The binder covered a helical surface on an Hpt domain-containing protein from Caulobacteraceae, where oily leucine, isoleucine and phenylalanine side chains lay beside positively charged arginines. It was a nanobody of 113 residues, numbered here sequentially along the chain, as is the target.

Target: MSTDPLAALKRRFLDRCREDHDRLTAGLAGEELDRLVHRLAGIAGSFGFVELGETAARIDMARSEGVMPSRGDLEALSRALEALRDPDRSGAR

Starting nanobody: QVQLQESGGGLVQAGGSLRLSCAASGNIFGIDDVGWYRQAPGKEREFVAAIFPSGLTAYADSVKGRFTISRDNAKNTVYLQMNSLKPEDTAVYYCASDFGDYWGQGTQVTVSS

A model of the two together, with the target as the first chain:
């Protein structure tokens, strides 16, 4: 049975999101957090995860302006990444 | 640190062809997924094509059959051959590794009707 390469690529993206969530839960901060949110802002919408991308973009903008991201946005980011760990709840199709 | 540089963009008539290149300063192509993404003005960046470390390739439905991604490990370069171009393909094209850990600066492709 052949495997759909695009579906395989989406699964690999979701594996990265799992890693992102693990790092965020472990207290990721500073420049590493900046890189994580900048990456997600740039790419998540390409795989259909628009809300994740928009949340990351708000945090990315705050960081680029030298402002602390709101606690609400950081919590929303964590919730969005957590939701993607559940195959039945993996965002847009 | 890895740097990516796109080249090969330009203005082309509909039905024409272009080949984009993404050259890497480090050895990323044996380790990471590498992909092409594009963004037209006012639109979200969209996935175009990717090549896995294994050599397996994936394409967005909108480009399947017209675009081909390939890799030359000796040159640390990934290519996007774009055939049968349409005005809808007009965008800035970016290469990226590992789902956006490293991005190029982009190269403009403009397809005129």
């Amino acid at each position: 049975m052949s495997t759909d390469p695009l579906a395989a690529l989406k699964r690999r993206f979701l594996d990265r999101c799992r890693e992102d969530h693990d790092r965020l839960t472990a207290g990721l901060a500073g420049e590493e957090l900046d890189r994580l949110v900048h990456r997600l802002a740039g790419i998540a919408g390409s795989f259909g995860f628009v809300e994740l991308g928009e949340t990351a973009a708000r945090i990315d903008m705050a960081r680029s302006e030298g402002v602390m991201p709101s606690r609400g946005d950081l919590e929303a980011l964590s919730r969005a990444l957590e939701a993607l760990r559940d195959p039945d709840r993996s965002g847009a199709r | 640190q890895v740097q990516l540089q796109e080249s090969g963009g330009g203005l082309v008539q509909a039905g024409g062809s272009l080949r984009l290149s993404c050259a890497a300063s480090g050895n990323i192509f044996g380790i990471d997924d590498v992909g092409w993404y594009r963004q037209a003005p006012g639109k979200e960046r969209e996935f175009v094509a990717a090549i896995f470390p294994s050599g397996l390739t994936a394409y967005a439905d909108s480009v399947k059959g017209r675009f081909t991604i390939s890799r030359d490990n000796a040159k640390n370069t990934v290519y996007l051959q774009m055939n049968s171009l349409k005005p809808e393909d007009t965008a800035v094209y970016y290469c990226a590794s590992d789902f956006g850990d490293y991005w190029g600066q982009g190269t403009q492709v403009t397809v005129s009707s």

All structures and outcomes were computed, and none was confirmed by experiment. Each round edited the template, meaning the best design up to that point.

At the start, the nanobody's CDR1 and CDR2 loops faced the target's stretch from Pro5 to Arg12. Its CDR3 reached Phe13, Arg16 and Arg39, and its framework lay against the target's Leu6, Leu9, Ile43, Ser46 and Phe47.

## Round 1: D101E

The predicted interaction benefited from D101E. In CDR3, Asp101 had formed salt bridges with the target's Arg16 and Arg39. Glutamate kept both and also rested against Arg39, probably thanks to its extra carbon of reach. This variant became the template.

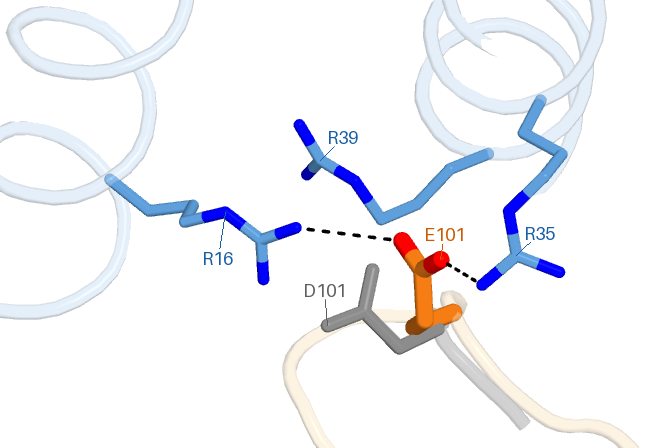
D101E beside the target's Arg16, Arg35 and Arg39, with the old side chain in gray, the new one in orange and target residues in blue. These views use one predicted model apiece and draw its polar contacts as dashes; only those that persist from model to model count as bonds in the text.

## Round 2: D33R/F52V/G100Y

When D33R/F52V/G100Y was introduced, predicted binding was greatly weakened, and the binder could not be placed reliably. In the template, CDR1's Asp33 paired with the target's Arg12, CDR2's Phe52 covered Ala8, Leu9 and Arg12, and CDR3's Gly100 grazed Arg39 and Ile43. Charge repulsion, a lost ring or crowding could each have contributed.

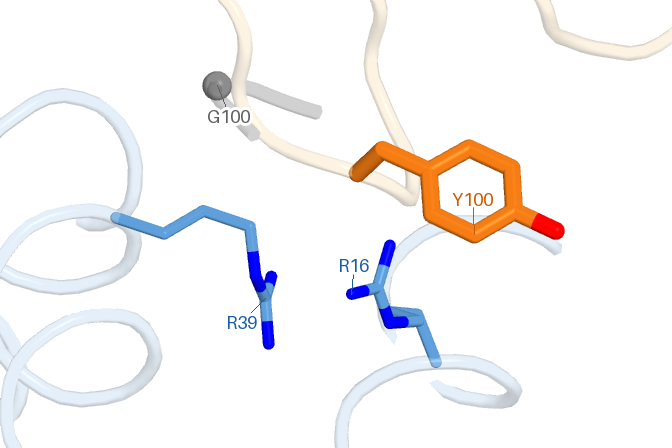
G100Y near the target's Arg16 and Arg39, with the variant laid onto the earlier pose.

## Round 3: F52I/D98G/G100L

The F52I/D98G/G100L binder fell far short of the template in the prediction, with no dependable pose. Besides altering the binder's Phe52 and Gly100, it removed CDR3's Asp98 side chain, which had formed a salt bridge with the target's Arg16.

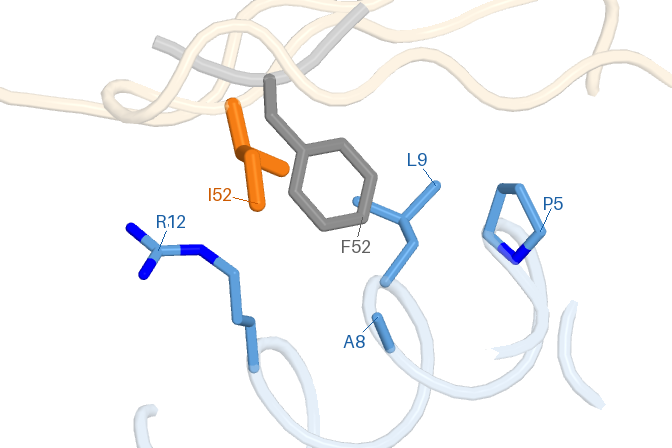
F52I with the target's Pro5, Ala8, Leu9 and Arg12.

## Round 4: F52K/D98Y/E101Y

Against F52K/D98Y/E101Y, the template was predicted to remain much the better binder. The variant's position was uncertain. It gave up both CDR3 acids that paired with target arginines and put lysine where a ring had met Arg12, plausibly a poor match for a positive surface.

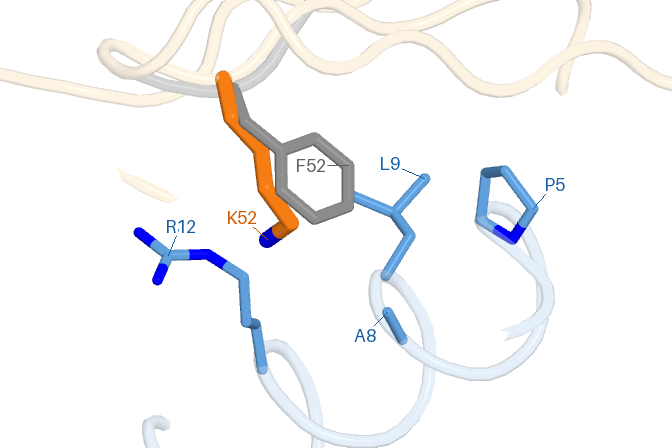
F52K near the target's Pro5, Ala8, Leu9 and Arg12, with the variant laid onto the earlier pose.

## Round 5: D33I/A50V/P53T

D33I/A50V/P53T undermined the modelled interaction. The binder's Ile33 still touched the target's Arg12 but could not form a salt bridge. In CDR2, Val50 met Leu9 as alanine had, while Thr53 lost proline's faint contact with Arg12. The binder's Phe52 also left Ala8, and its Asp98 lost the salt bridge to Arg16, so the cost may have been spread around.

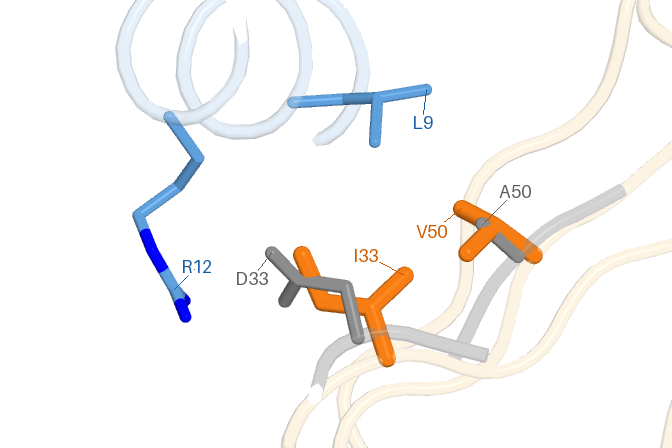
D33I and A50V with the target's Leu9 and Arg12.

## Round 6: F52L/P53H/G100S

Bearing F52L/P53H/G100S, the binder was predicted to bind far less strongly and found no trustworthy placement. Leucine replaced the CDR2 ring over the target's Leu9 and Arg12. Replacing proline and glycine may also have reshaped both loops.

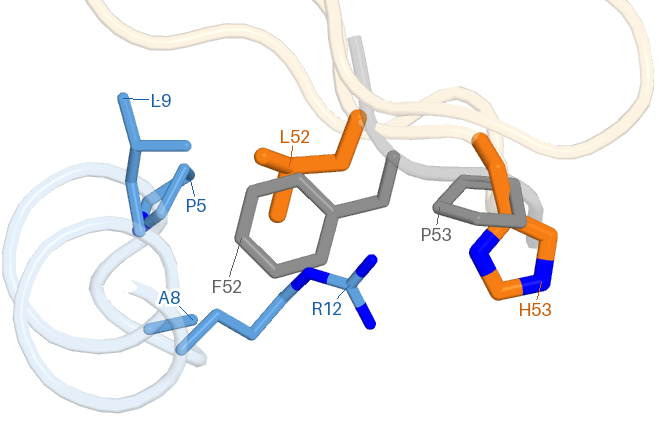
F52L and P53H with the target's Pro5, Ala8, Leu9 and Arg12.

## Round 7: D33S/G100W/Y102E

The predicted interaction suffered badly under D33S/G100W/Y102E, leaving the pose unresolved. The binder's Tyr102, in CDR3, had made no lasting contact. Likelier causes were losing its Asp33 salt bridge or forcing tryptophan in beside the target's Arg39 and Ile43.

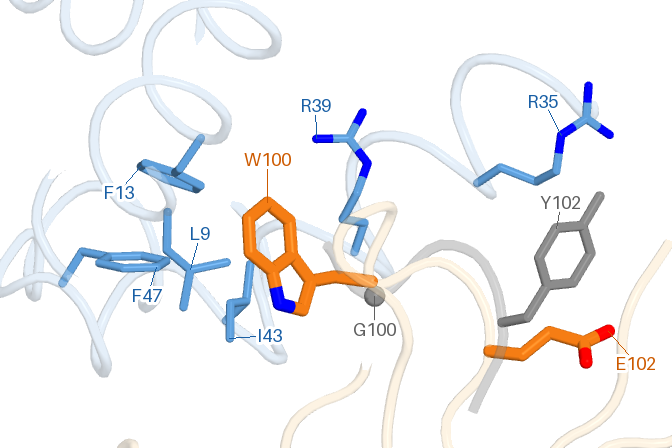
G100W and Y102E with target residues including Arg35, Arg39, Ile43 and Phe47.

## Round 8: F52Y

With F52Y alone, predicted binding was weakened. Tyrosine stayed against the target's Leu9 and Arg12 and hydrogen-bonded to the backbone of Pro5 and Leu9, but lost Ala8. In this setting, the new bonds perhaps did not repay the cost of taking a hydroxyl out of water.

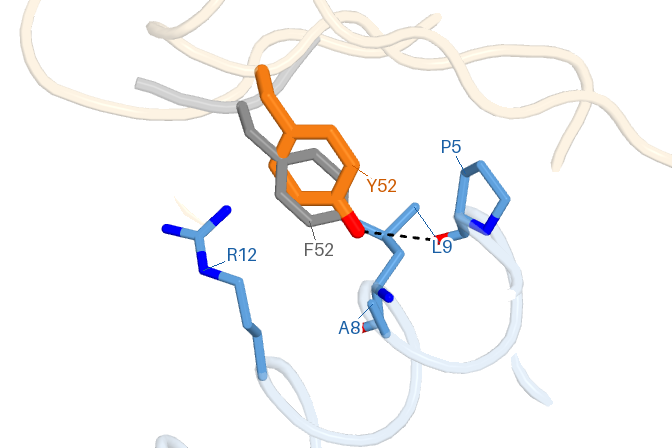
F52Y with the target's Pro5, Ala8, Leu9 and Arg12.

## Round 9: F52Y/A58L/Y102L

The F52Y/A58L/Y102L binder heavily underperformed the template in the model, and its placement was unreliable. CDR2's Ala58 had sat against the target's Pro5, where leucine may have been too large, though that edit was not isolated.

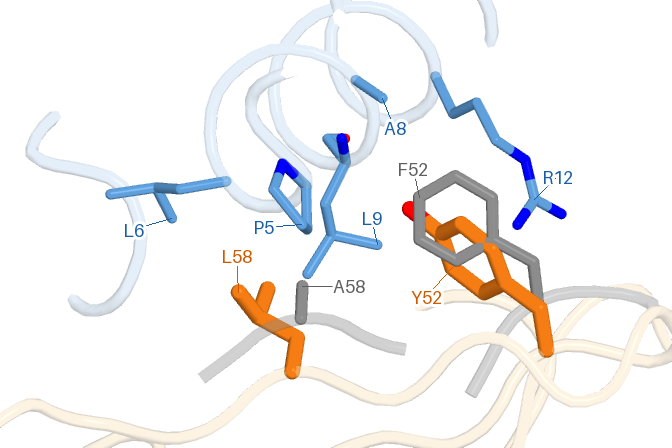
F52Y and A58L with the target's Pro5, Leu6, Ala8, Leu9 and Arg12.

## Round 10: D33F/A58V/E101D

With D33F/A58V/E101D, the template was outperformed as a predicted binder. The binder's Val58 reached the target's Leu6 and Leu9 as well as Pro5. Its Phe33 lay against Leu9, giving up the Arg12 salt bridge, and Asp101 still paired with Arg16 and Arg39.

Elsewhere, the binder's Phe99 gained a backbone hydrogen bond to Arg39, while its Ala50, Phe52 and Leu56 lost touch with Leu9, Ala8 and Pro5, respectively. Better cover of the target's leucines plausibly outweighed the losses. All three edits entered the template.

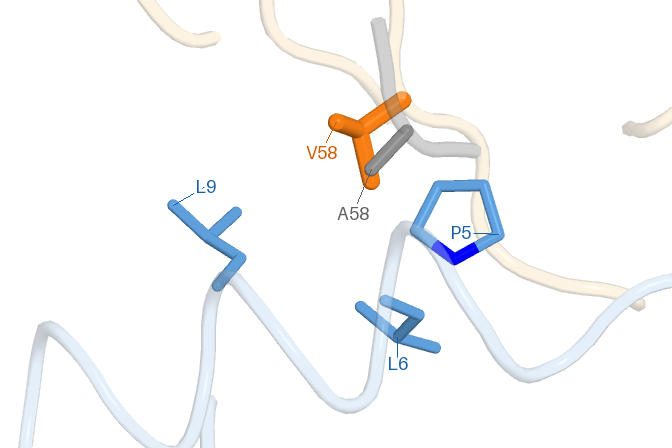
A58V with the target's Pro5, Leu6 and Leu9.

## Round 11: D98N

D98N left the modelled interaction essentially undisturbed. The binder's Asp98 now only brushed the target's Arg16, so its charge probably mattered little. Asparagine made a backbone hydrogen bond there without clear benefit and was not kept.

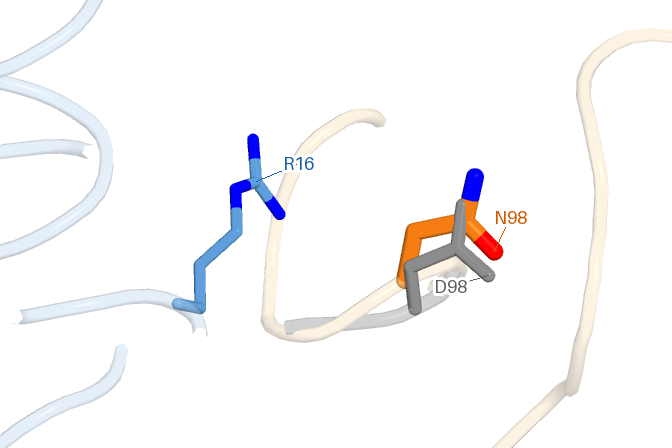
D98N beside the target's Arg16.

## Round 12: F29D/F52Y/P53S

Carrying F29D/F52Y/P53S, the binder was predicted to bind more strongly, and it became the template. Its Tyr52 left the target's Leu9 and hydrogen-bonded to Arg12 while resting against it. Framework Glu44 also met the target's Val50.

The binder's positions 29, in CDR1, and 53 had no persistent contact before or after. Tyrosine had hurt in round 8, so its value probably depended on its neighbours, or the gain came indirectly from the other edits.

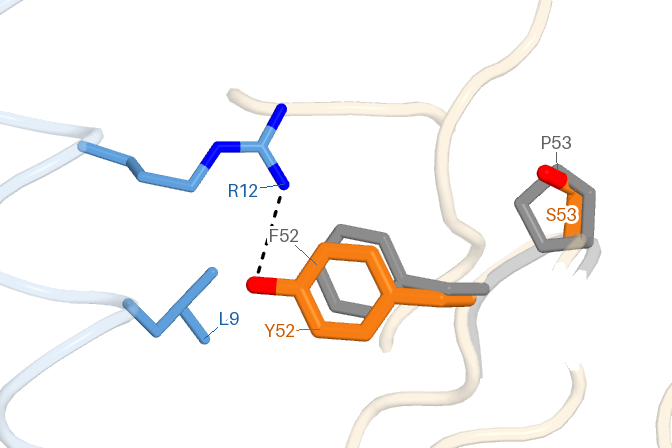
F52Y and P53S with the target's Leu9 and Arg12.

## Round 13: F33L/V34I/L56G

The predicted interaction was largely unaffected by F33L/V34I/L56G, so the template stayed. The binder's Leu33 covered the target's Leu9 as phenylalanine had, while positions 34 and 56 stayed off the interface. Its Asp98 gained a backbone hydrogen bond to Arg16, but the Tyr52 bond to Arg12, the Phe99 contact with Arg16 and the contact between the two chains' Phe47 rings were lost.

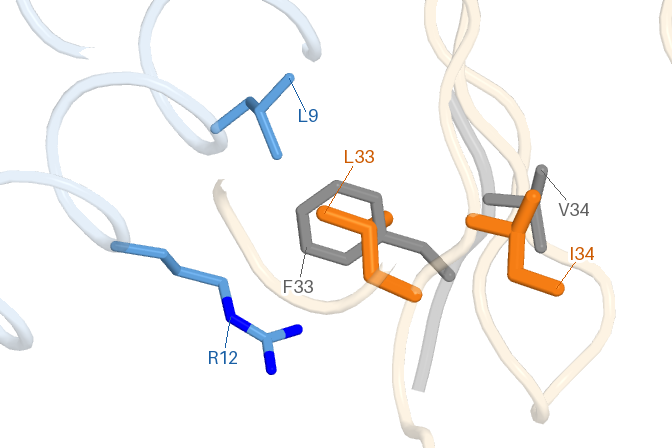
F33L and V34I with the target's Leu9 and Arg12.

## Round 14: D32Q/V58M/F99Q

Introducing D32Q/V58M/F99Q sharply weakened predicted binding and changed the pose. CDR3's Phe99 had nestled among the target's Leu9, Arg12, Phe13, Arg16 and Phe47, whereas glutamine held on to nothing. CDR1's Asp32 had paired with Arg12, but Gln32 landed by Val50, and the binder's Met58 moved to the target's Ala41, Ala57 and Asp60. Several anchors had apparently gone at once.

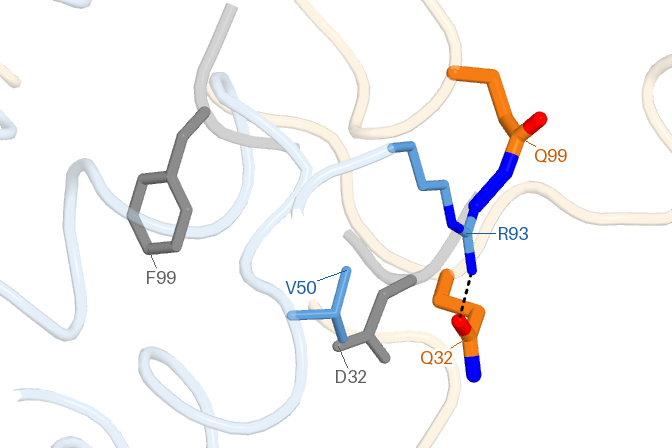
F99Q and D32Q with the target's Val50 and Arg93, the old binder laid onto the new pose.

## Round 15: Y52E/T57L/D101Q

The Y52E/T57L/D101Q binder was computed to trail the template by a wide margin. Its Glu52 formed a salt bridge with the target's Arg12 but lacked the ring's broad contact, and Leu57 skimmed Pro5 as threonine had. Its Gln101 lost the Arg16 salt bridge, and Phe99 its bond to Arg39. The new charge pair seemingly could not cover these losses.

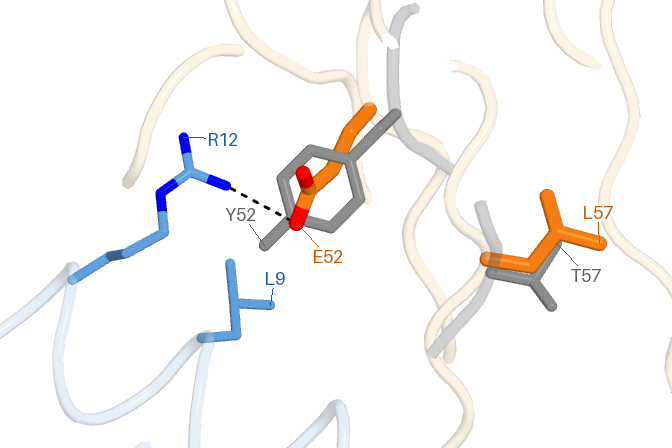
Y52E and T57L with the target's Leu9 and Arg12.

## Round 16: V58T

Set against V58T, the template was by far the better predicted binder. Threonine is nearly valine's shape, with a hydroxyl replacing a methyl. It kept the target's Pro5 and hydrogen-bonded to the Leu6 backbone, but no longer nestled against Leu6 and Leu9. This single edit suggested that the spot needed a nonpolar side chain.

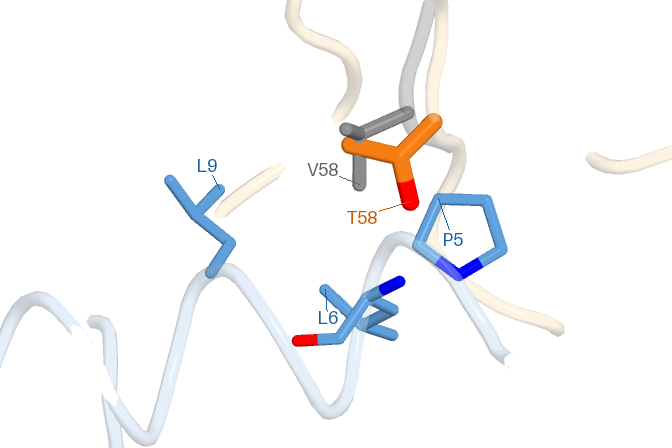
V58T with the target's Pro5, Leu6 and Leu9.

## Round 17: G30S/V34I/V58A

Due to G30S/V34I/V58A, the predicted interaction was undermined. The CDR1 edits made no stable contacts, while the binder's Ala58 reached only the target's Pro5, suggesting it was too short. Its Phe99 also lost hold of Arg16 and Arg39, although Asp98 gained a backbone hydrogen bond to Arg16.

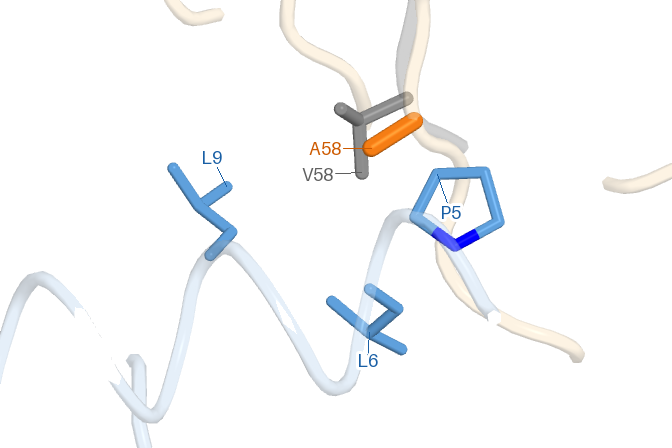
V58A with the target's Pro5, Leu6 and Leu9.

## Round 18: D98N

Bearing D98N on this newer template, the binder had about the same predicted strength. Aspartate had made no regular contact, and asparagine only grazed the target's Arg16. The edit was not kept.

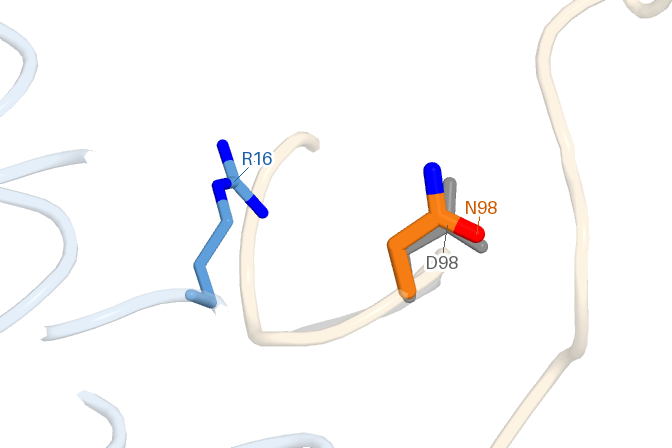
D98N near the target's Arg16.

## Round 19: Y52D/Y59I/F99W

The modelled interaction suffered greatly with Y52D/Y59I/F99W. The binder's Asp52 traded the ring for a salt bridge to the target's Arg12, and Ile59 lost a light touch on Leu6. Its Trp99 met the same side chains as phenylalanine but lost the backbone bond to Arg39, while Glu44 left Val50. Losing the ring was a plausible cause, but tryptophan's bulk could also have mattered.

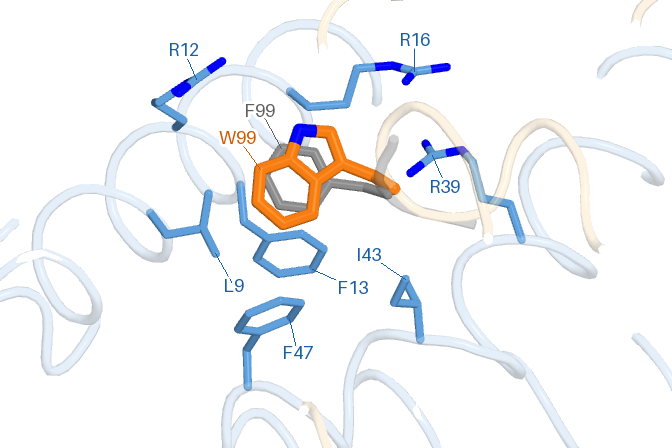
F99W with the target's Leu9, Arg12, Phe13, Arg16, Arg39, Ile43 and Phe47.

## What the target wants

The best design came from round 12 and differed from the start by F29D/D33F/F52Y/P53S/A58V. It was predicted to bind far better than the starting nanobody, with a confidently modelled interface.

Final nanobody: QVQLQESGGGLVQAGGSLRLSCAASGNIDGIDFVGWYRQAPGKEREFVAAIYSSGLTVYADSVKGRFTISRDNAKNTVYLQMNSLKPEDTAVYYCASDFGDYWGQGTQVTVSS

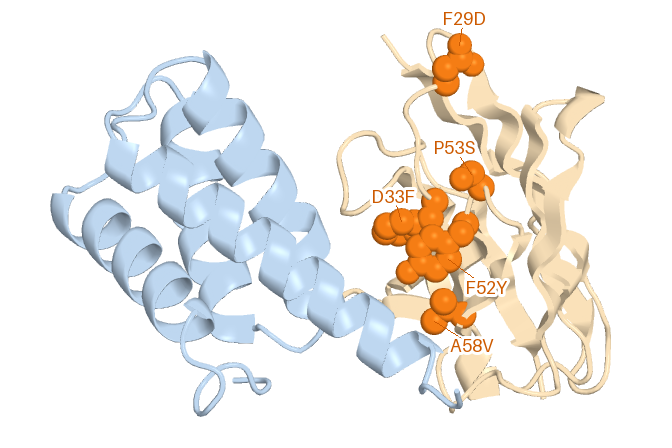
The final complex, with the target in pale blue, the binder in pale orange and side chains that differ from the start as orange spheres.

The predictions favored nonpolar cover for the target's Pro5, Leu6 and Leu9. The clearest preference was valine at binder position 58, supported by phenylalanine or leucine at 33. The binder's Phe99 sat at the centre, and its unedited framework residues Tyr37, Arg45, Phe47 and Trp103 lay along the target's Leu6, Leu9, Gly42, Ile43, Ser46 and Phe47.

For the arginines, the favored design offered Asp32 and an aromatic ring at 52 to the target's Arg12, and an acid at 101 to Arg16. Whether phenylalanine or tyrosine suited position 52 seemed to depend on context, and the charge at 98 was dispensable in the later templates.

The predictions argued most directly against a polar side chain at binder position 58. Every variant that removed the ring at 52, replaced Phe99 or Gly100, or neutralised 101 also fared much worse, though always alongside other edits. On this surface, a new hydrogen bond or salt bridge was no assurance of better predicted binding when it came at the cost of a close nonpolar fit.